A binder for this site had to cover two kinds of surface at once: a greasy patch of leucine, isoleucine and valine side chains, and polar loops lined with backbone amides and charged groups. Burying the first releases water, while burying the second is costly unless the binder supplies new hydrogen bonds. The target was a bacterial NimA-like, FMN-containing flavoprotein of the pyridoxamine 5'-phosphate oxidase superfamily, and the binder was a 68-residue helical miniprotein. All structures and outcomes here were computed, with each effect coming from a comparison of predicted interfaces rather than from a measurement.

Target sequence: MTGYHMRRKDREISDPAELRRILREGKYAVIAMCRGNEPYVVTLSYGYDQSEHACYFHAALQGQKIEFIRENPQVCATVIEDGGYLADQCAHRYATVVLRGEMTLLQDRAEKEHGLNVILNQLERNPAPIKARTVKDPAAYDRVAVLRLAIRDCSGKRGS

Starting binder: GRVTPEQLREIDELIERAEKALAASKDDDEQFELLGMLFSLLDAKANPNDIRAEEAQAMIDEYKAALQ

In silico complex, binder last:
């Protein structure tokens, strides 16, 4: 009887500005992808571009994630804001955002450059900004993988 | 096979070297190369089952030479 009444007071985040804030402040996302009936998950650092409603991710050129995305670009990703355990309240403070959409491996140099700058601005690692007119060797862009998630659906939940 | 513990230790060392080199760099092309290395290393560290040990070793060898 007691366990059947125990529940978390999770709430849907209805404010679009709060969803955007969580995406803007997050550092990494867990990305679920699928090839046929085979599920797969990776964790990647990202940056959120609010004007495009898109996330950009860095990745290595090699890996199973690239094969999965090429076969099925539909992904589901989550960003978690962990506020920690609230002592004396027996509660966890958290917010989550779930994203669904199409993941694309970028080929175009200008799109890669934009995506890398979006990622760098979000992570605050303080490297010099990447700009098209200052990178002289275009072959350098072929040595990095940048993924773009075009967000079709964005929803969130919070605890307390 | 999969990335070994020894390879992960080498990846951690390369991340540290790449971050140090990036912080000291003043050249846009060099900074871009170092960022590409750093992103690849961080991906492999976060997702050690995503890339095969052979691919990881090729990356490690390439980046060691580049960061000499």
């Amino acid at each position: 009887m007691t366990g059947y009444h125990m529940r978390r007071k999770d709430r849907e985040i209805s404010d679009p500005a709060e969803l955007r804030r969580i995406l803007r402040e997050g550092k990494y996302a867990v990305i679920a992808m699928c090839r046929g009936n085979e599920p797969y998950v990776v964790t990647l650092s990202y940056g959120y571009d609010q004007s495009e409603h898109a996330c950009y991710f860095h990745a290595a050129l090699q890996g199973q994630k690239i094969e999965f995305i090429r076969e099925n670009p539909q992904v589901c990703a989550t960003v978690i804001e962990d506020g920690g355990y609230l002592a004396d309240q027996c509660a966890h403070r958290y917010a989550t955002v779930v994203l669904r959409g199409e993941m694309t491996l970028l080929q175009d140099r200008a799109e890669k450059e934009h995506g890398l700058n979006v990622i760098l601005n979000q992570l605050e690692r303080n490297p010099a900004p990447i700009k098209a007119r200052t990178v002289k060797d275009p072959a350098a862009y072929d040595r990095v993988a940048v993924l773009r998630l075009a967000i079709r659906d964005c929803s969130g939940k919070r605890g307390s | 096979g999969r990335v070994t513990p020894e390879q992960l230790r080498e990846i951690d060392e390369l991340i540290e070297r790449a971050e140090k080199a990036l912080a000291a760099s003043k050249d846009d092309d060099e900074q871009f190369e170092l960022l590409g290395m750093l992103f690849s290393l961080l991906d492999a560290k976060a997702n050690p089952n995503d890339i095969r040990a052979e691919e990881a070793q090729a990356m490690i060898d390439e980046y060691k030479a580049a960061l000499q």

The binder met the target mainly through its second helix and the loop that follows. Each design was made from, and compared with, the best one so far, called the parent sequence.

The first design combined Arg2→Gln, Glu33→Asp and Asp43→Trp, and the modelled interaction became far weaker. In the parent's second helix, Glu33 formed a salt bridge with the target's Arg143, while Asp43 paired with its Lys65 and hydrogen-bonded to its Ala60 backbone. Arg2, near the N-terminus, only grazed the target. A bulky, uncharged indole seems a poor substitute for Asp43, but the variant had no reliable binding position and the blame could not be divided.

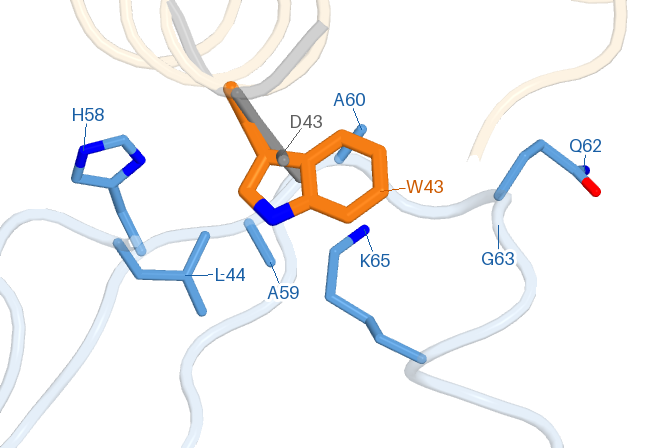
Asp43→Trp overlaid on the parent's pose near target Leu44, Ala60 and Lys65, with the old side chain gray, the new one orange and target residues blue. Throughout, dashed lines are the polar contacts of just the one model drawn; the description keeps to bonds found in a majority of the models.

Phe39→Ile, in the middle of the second helix, was expected to reduce affinity. The phenyl ring had lain against the target's His58, Leu116 and Ile119, whereas isoleucine reached only His58, and a backbone hydrogen bond to that residue disappeared. A side chain that branches close to the backbone may fit this spot awkwardly.

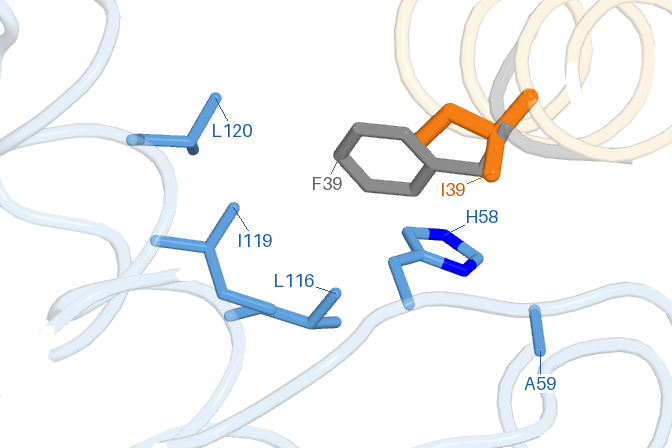
Phe39→Ile beside target His58, Leu116 and Ile119.

With Glu19→Ile, Ala46→Val and Glu55→Met, one in each helix, the modelled interaction got weaker. Position 19 made no lasting contact with the target. Val46 gained packing against the target's Thr43 and Met55 against its Gln62, while the binder's Phe32 lost touch with target Ile130. These changes do not clearly explain the decline.

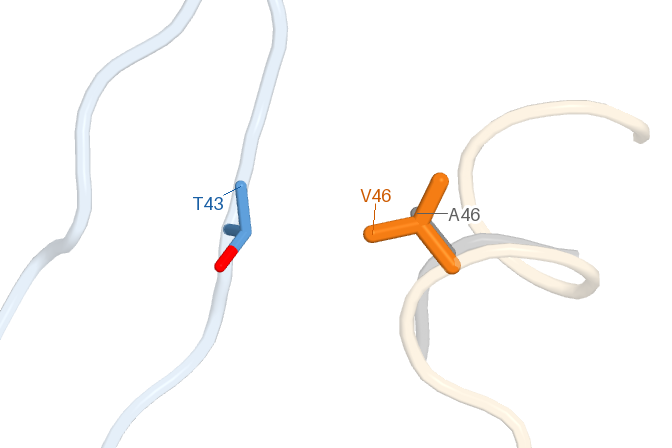
Ala46→Val next to target Thr43.

Asp50→Tyr, in the loop after the second helix, was expected to reduce affinity sharply. Aspartate had hydrogen-bonded to the target's Tyr40 and to the backbone of its Gln64 and Lys65, and had formed a salt bridge with that lysine. A small carboxylate can satisfy several closely spaced donors at once. Tyrosine probably could not, and the model found no convincing placement for the binder.

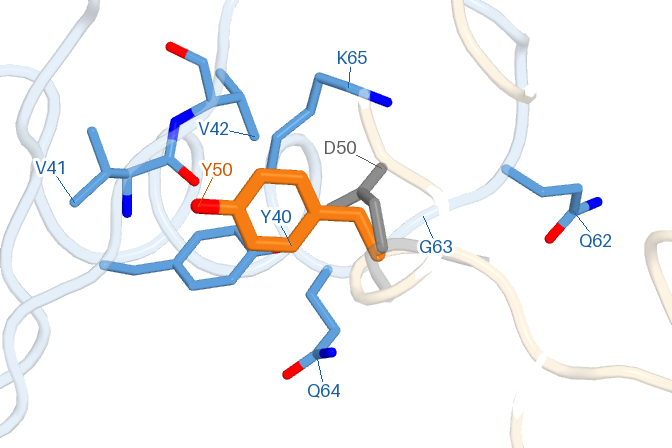
Asp50→Tyr overlaid on the parent's pose among target Tyr40, Gln64 and Lys65.

Next came Leu42→Gln and Asn49→Gly, which made the modelled interaction stronger. Helix position 42 only brushed the target's His58 either way, and loop position 49 kept its backbone hydrogen bond to target Gln64. The binder even lost Phe39's backbone bond to target His58 and Asp50's packing on target Tyr40, so the contacts do not account for the gain. Glycine may have eased the loop's turn, though it was not tested alone. This design became the parent sequence.

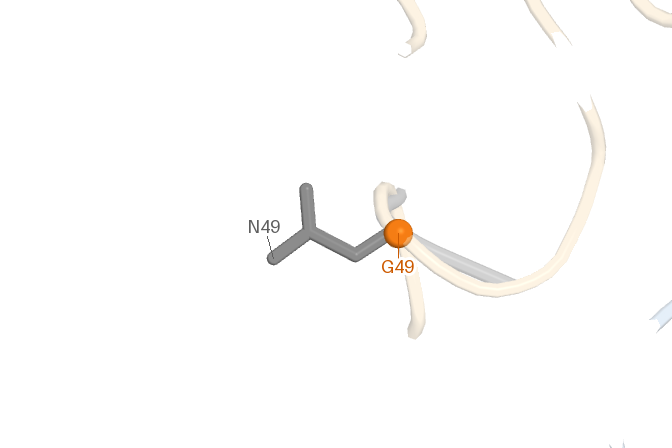
Asn49→Gly, with no target residue near enough to be drawn.

Asp50→Leu, Ile51→Thr and Glu55→Trp together left the modelled interaction much weaker, with no dependable pose. Ile51, in the loop, had rested on the target's Gln62, which Glu55 in the third helix scarcely reached. Leucine is close to aspartate in shape but its side chain cannot hydrogen-bond, making position 50 the likeliest cause.

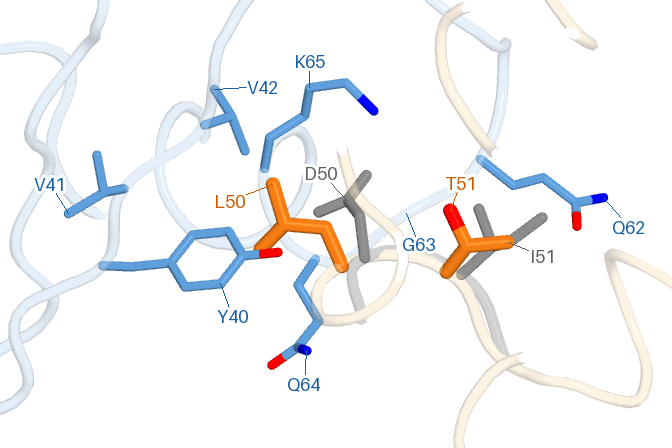
Asp50→Leu and Ile51→Thr overlaid on the parent's pose near target Tyr40, Gln62, Gln64 and Lys65.

Asp50→Met alone was also expected to reduce affinity greatly, and the binder again could not be placed with confidence. Methionine is flexible and slimmer than tyrosine, which suggests that the target's Tyr40, Gln64 and Lys65 needed the carboxylate's chemistry as well as a side chain that fit.

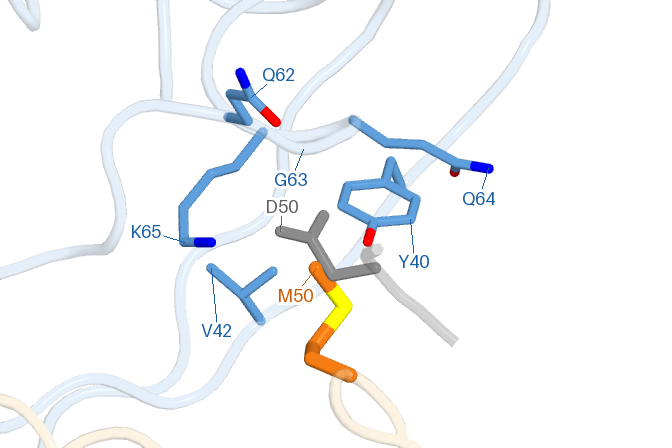
Asp50→Met beside target Tyr40, Gln64 and Lys65.

For Glu16→Thr, Phe39→Tyr and Asp50→Pro, the modelled interaction was far weaker. Glu16, in the first helix, had no consistent target contact, while Phe39 had touched the target's His58 and Leu116. Proline removed both the carboxylate and the backbone NH at position 50. That could explain the lack of a settled pose, so little was learned about Tyr39.

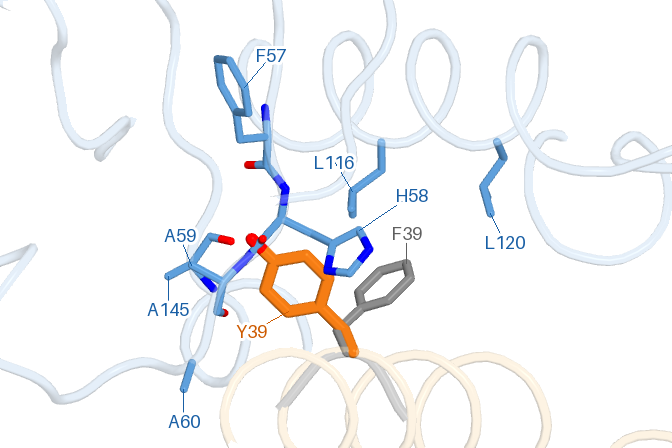
Phe39→Tyr overlaid on the parent's pose near target His58, Leu116 and Leu120.

Phe32→Ile, early in the second helix, was expected to enhance affinity. Phenylalanine had contacted the target's Leu116, Val135, Ala140, Tyr141 and Val144. Isoleucine kept only Ala140 and Tyr141 of these and added Arg133. Nearby, the binder's Asp28 and Asp29 gained hydrogen bonds to the backbone of target Thr134 and Asp137, respectively. The smaller side chain may have let this end of the helix settle against the target's loop. Ile32 was carried forward.

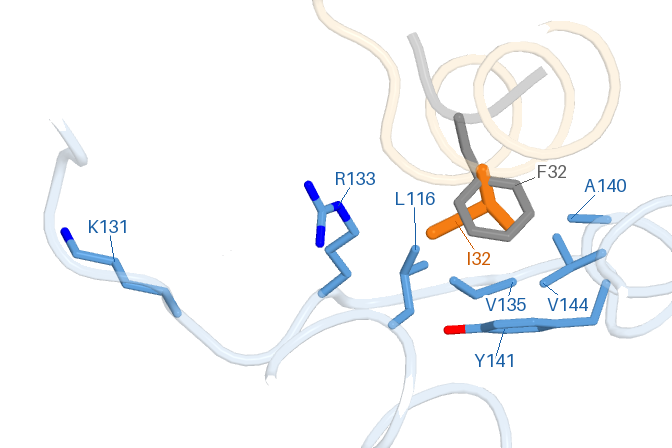
Phe32→Ile among target Leu116, Arg133, Val135, Ala140 and Tyr141.

Pairing Asp29→Ala with Ile51→Asn made the modelled interaction much weaker. Asp29, near the start of the second helix, had packed against the target's Val135 and Lys136 and bonded to the backbone of its Lys136 and Asp137. Alanine did none of this, and the neighbouring Asp28 lost its bond to target Thr134. Ile51 had been only marginally in contact, so position 29 was the more plausible cause.

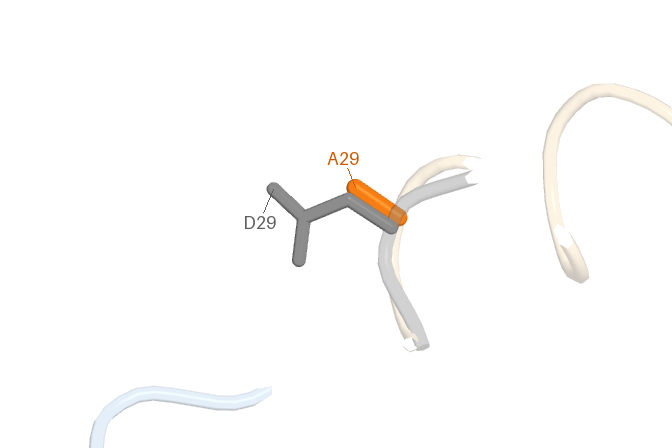
Asp29→Ala, with the old binder overlaid on the new pose and no target residue near enough to be drawn.

Gln31→Arg, Gln42→Glu and Ala46→Met, all in the second helix, strengthened the modelled interaction. The original residues had hardly touched the target. Arg31 now reached its Ala128 and hydrogen-bonded to the backbone there, Met46 lay against its Tyr28, and Glu42 stayed at the fringe. The binder's Asp28 and Ile32 also traded target Arg133 for Ile130. Longer side chains may have extended the interface at both ends, though none can be credited alone. All three entered the parent sequence.

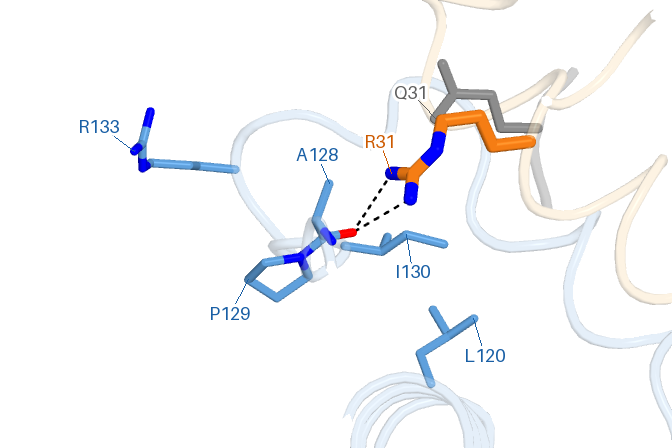
Gln31→Arg near target Ala128, Pro129, Ile130 and Arg133.

Asp29→Tyr was expected to reduce affinity. The ring found packing against the target's Asp137 and Ala140, but gave up aspartate's hold on Val135 and Lys136, including the hydrogen bonds to that loop's backbone. Extra surface apparently did not make up for a well-placed carboxylate.

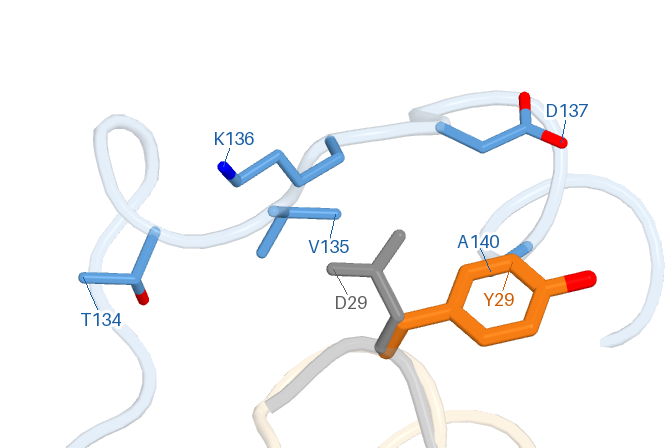
Asp29→Tyr beside target Val135, Lys136, Asp137 and Ala140.

The modelled interaction weakened greatly with Ile32→Tyr and Phe39→Ser. Tyr32 hydrogen-bonded to the target's Asn117 and touched its Leu116 and Arg133, but left Ile130, Val135 and Ala140. Ser39 bonded to the target's Ala59 backbone while losing Ile119 and Val144. The binder's Asp28 also let go of target Ile130 and Thr134. A large ring at 32 may have displaced this end of the helix, although the two mutations could not be separated.

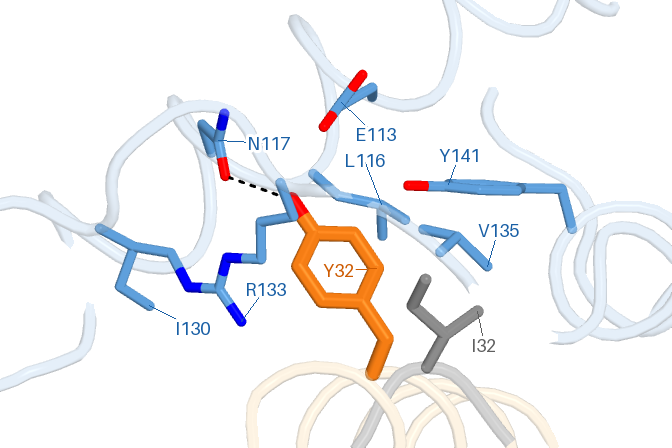
Ile32→Tyr among target Leu116, Asn117, Ile130, Arg133 and Tyr141.

A design with Arg31→Phe, Glu33→Ala and Asp43→Pro was expected to reduce affinity substantially. The binder shifted, and Phe31 lay against the target's Ile130, Arg133 and Thr134 in place of Ala128. New polar contacts formed with target Arg133, but the salt bridges from positions 33 and 43 to target Arg143 and Lys65 vanished, as did the bond to its Ala60 backbone. Proline may also have distorted the helix.

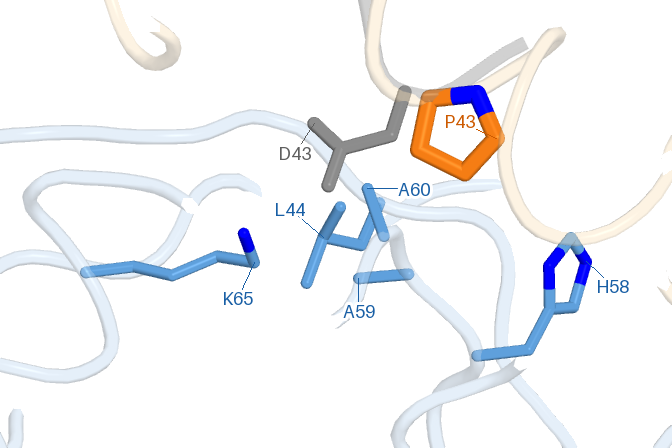
Asp43→Pro near target His58, Ala59, Ala60 and Lys65.

Asp29→Asn with Asp43→Gln gave a weaker modelled interaction. Asn29 kept the bonds to the target's Lys136 and Asp137 backbone, and Gln43 kept the one to its Ala60, though with less packing there. The salt bridge to target Lys65 became an ordinary hydrogen bond. Since the hydrogen bonds survived, charge probably mattered at one or both positions.

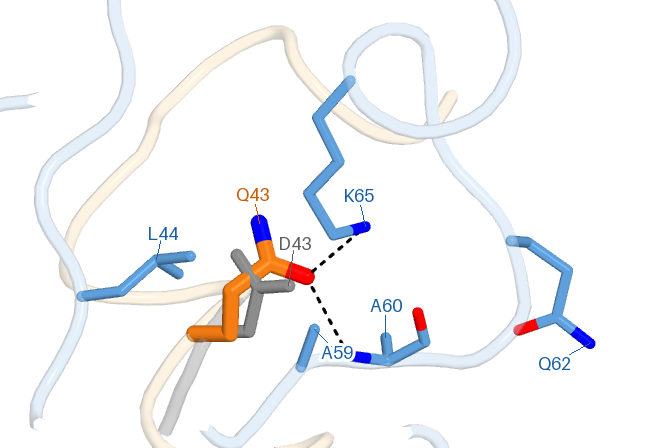
Asp43→Gln beside target Leu44, Ala60 and Lys65.

Leu35→Ile and Phe39→Ile, a helical turn apart, were expected to reduce affinity by a wide margin. Position 35 kept the target's Leu120 but lost Leu116, and position 39 kept His58 but lost Ile119 and Val144. The drop exceeded that seen for Phe39→Ile in an earlier parent, suggesting that two β-branched residues compounded a poor fit.

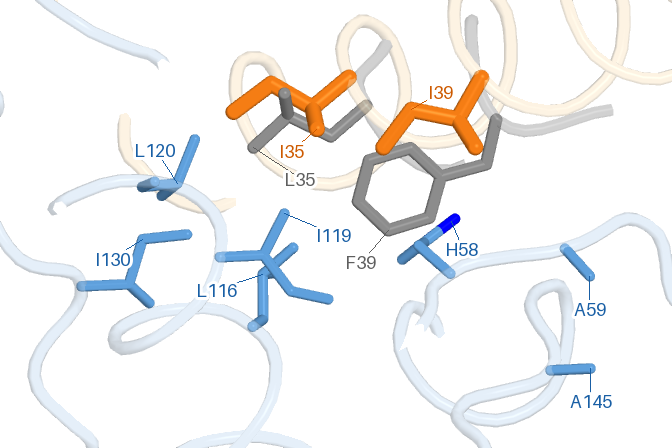
Leu35→Ile and Phe39→Ile facing target His58, Leu116, Ile119 and Leu120.

Phe39→Gly, Met46→Ala and Ile51→Val left the modelled interaction essentially unchanged. Position 39 lost its packing on the target's His58, Ile119 and Val144, position 46 lost target Tyr28, and position 51 remained peripheral. However, the binder's Leu35 gained packing and a backbone hydrogen bond with target His58, and its Asp28 bonded to the target's Lys131 backbone. Glycine may have made room for a compensating fit that isoleucine did not allow. The parent sequence was kept.

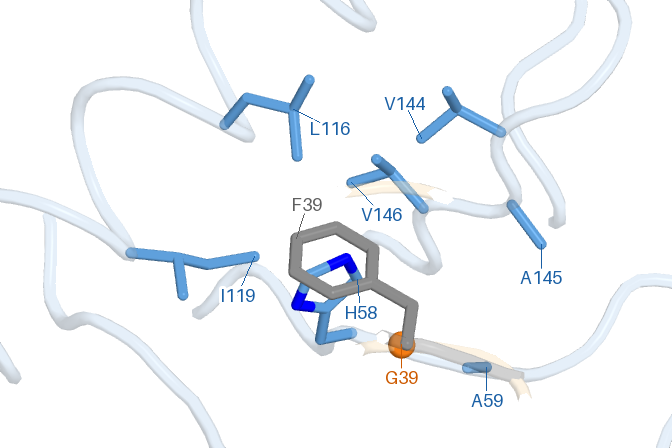
Phe39→Gly near target His58, Ala59, Ile119 and Val144.

The best design overall therefore differed from the start by Gln31→Arg, Phe32→Ile, Leu42→Glu, Ala46→Met and Asn49→Gly. Its modelled interaction was far stronger than the starting binder's, and its interface was predicted with confidence.

Final binder: GRVTPEQLREIDELIERAEKALAASKDDDERIELLGMLFSLEDAKMNPGDIRAEEAQAMIDEYKAALQ

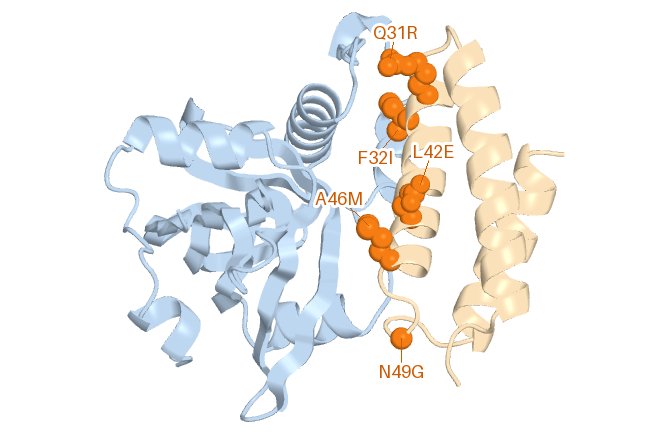
The final complex, with the target pale blue, the binder pale orange and the side chains that differ from the start as orange spheres.

For this target, the predictions favor a helix with short, acidic anchors at either end and a compact nonpolar face between them. The clearest preference is for the binder's Asp50, against the target's Tyr40, Gln64 and Lys65, where every replacement tried lost a reliable pose. Asp29 holds the backbone of target Lys136 and Asp137 at the other end. Asp43, facing target Ala60 and Lys65, and Glu33, facing target Arg143, also look worth keeping, though neither was changed alone.

Between the anchors, the predictions favor isoleucine over an aromatic ring at binder position 32, and support keeping Leu35 against target Leu116 and Leu120. Phenylalanine suits position 39 better than isoleucine, although glycine was tolerated in one combination. Arg31, Glu42, Met46 and Gly49 helped only as members of groups. The changes to avoid are neutral or bulky replacements for the aspartate anchors and β-branched side chains at 39, especially alongside another at 35.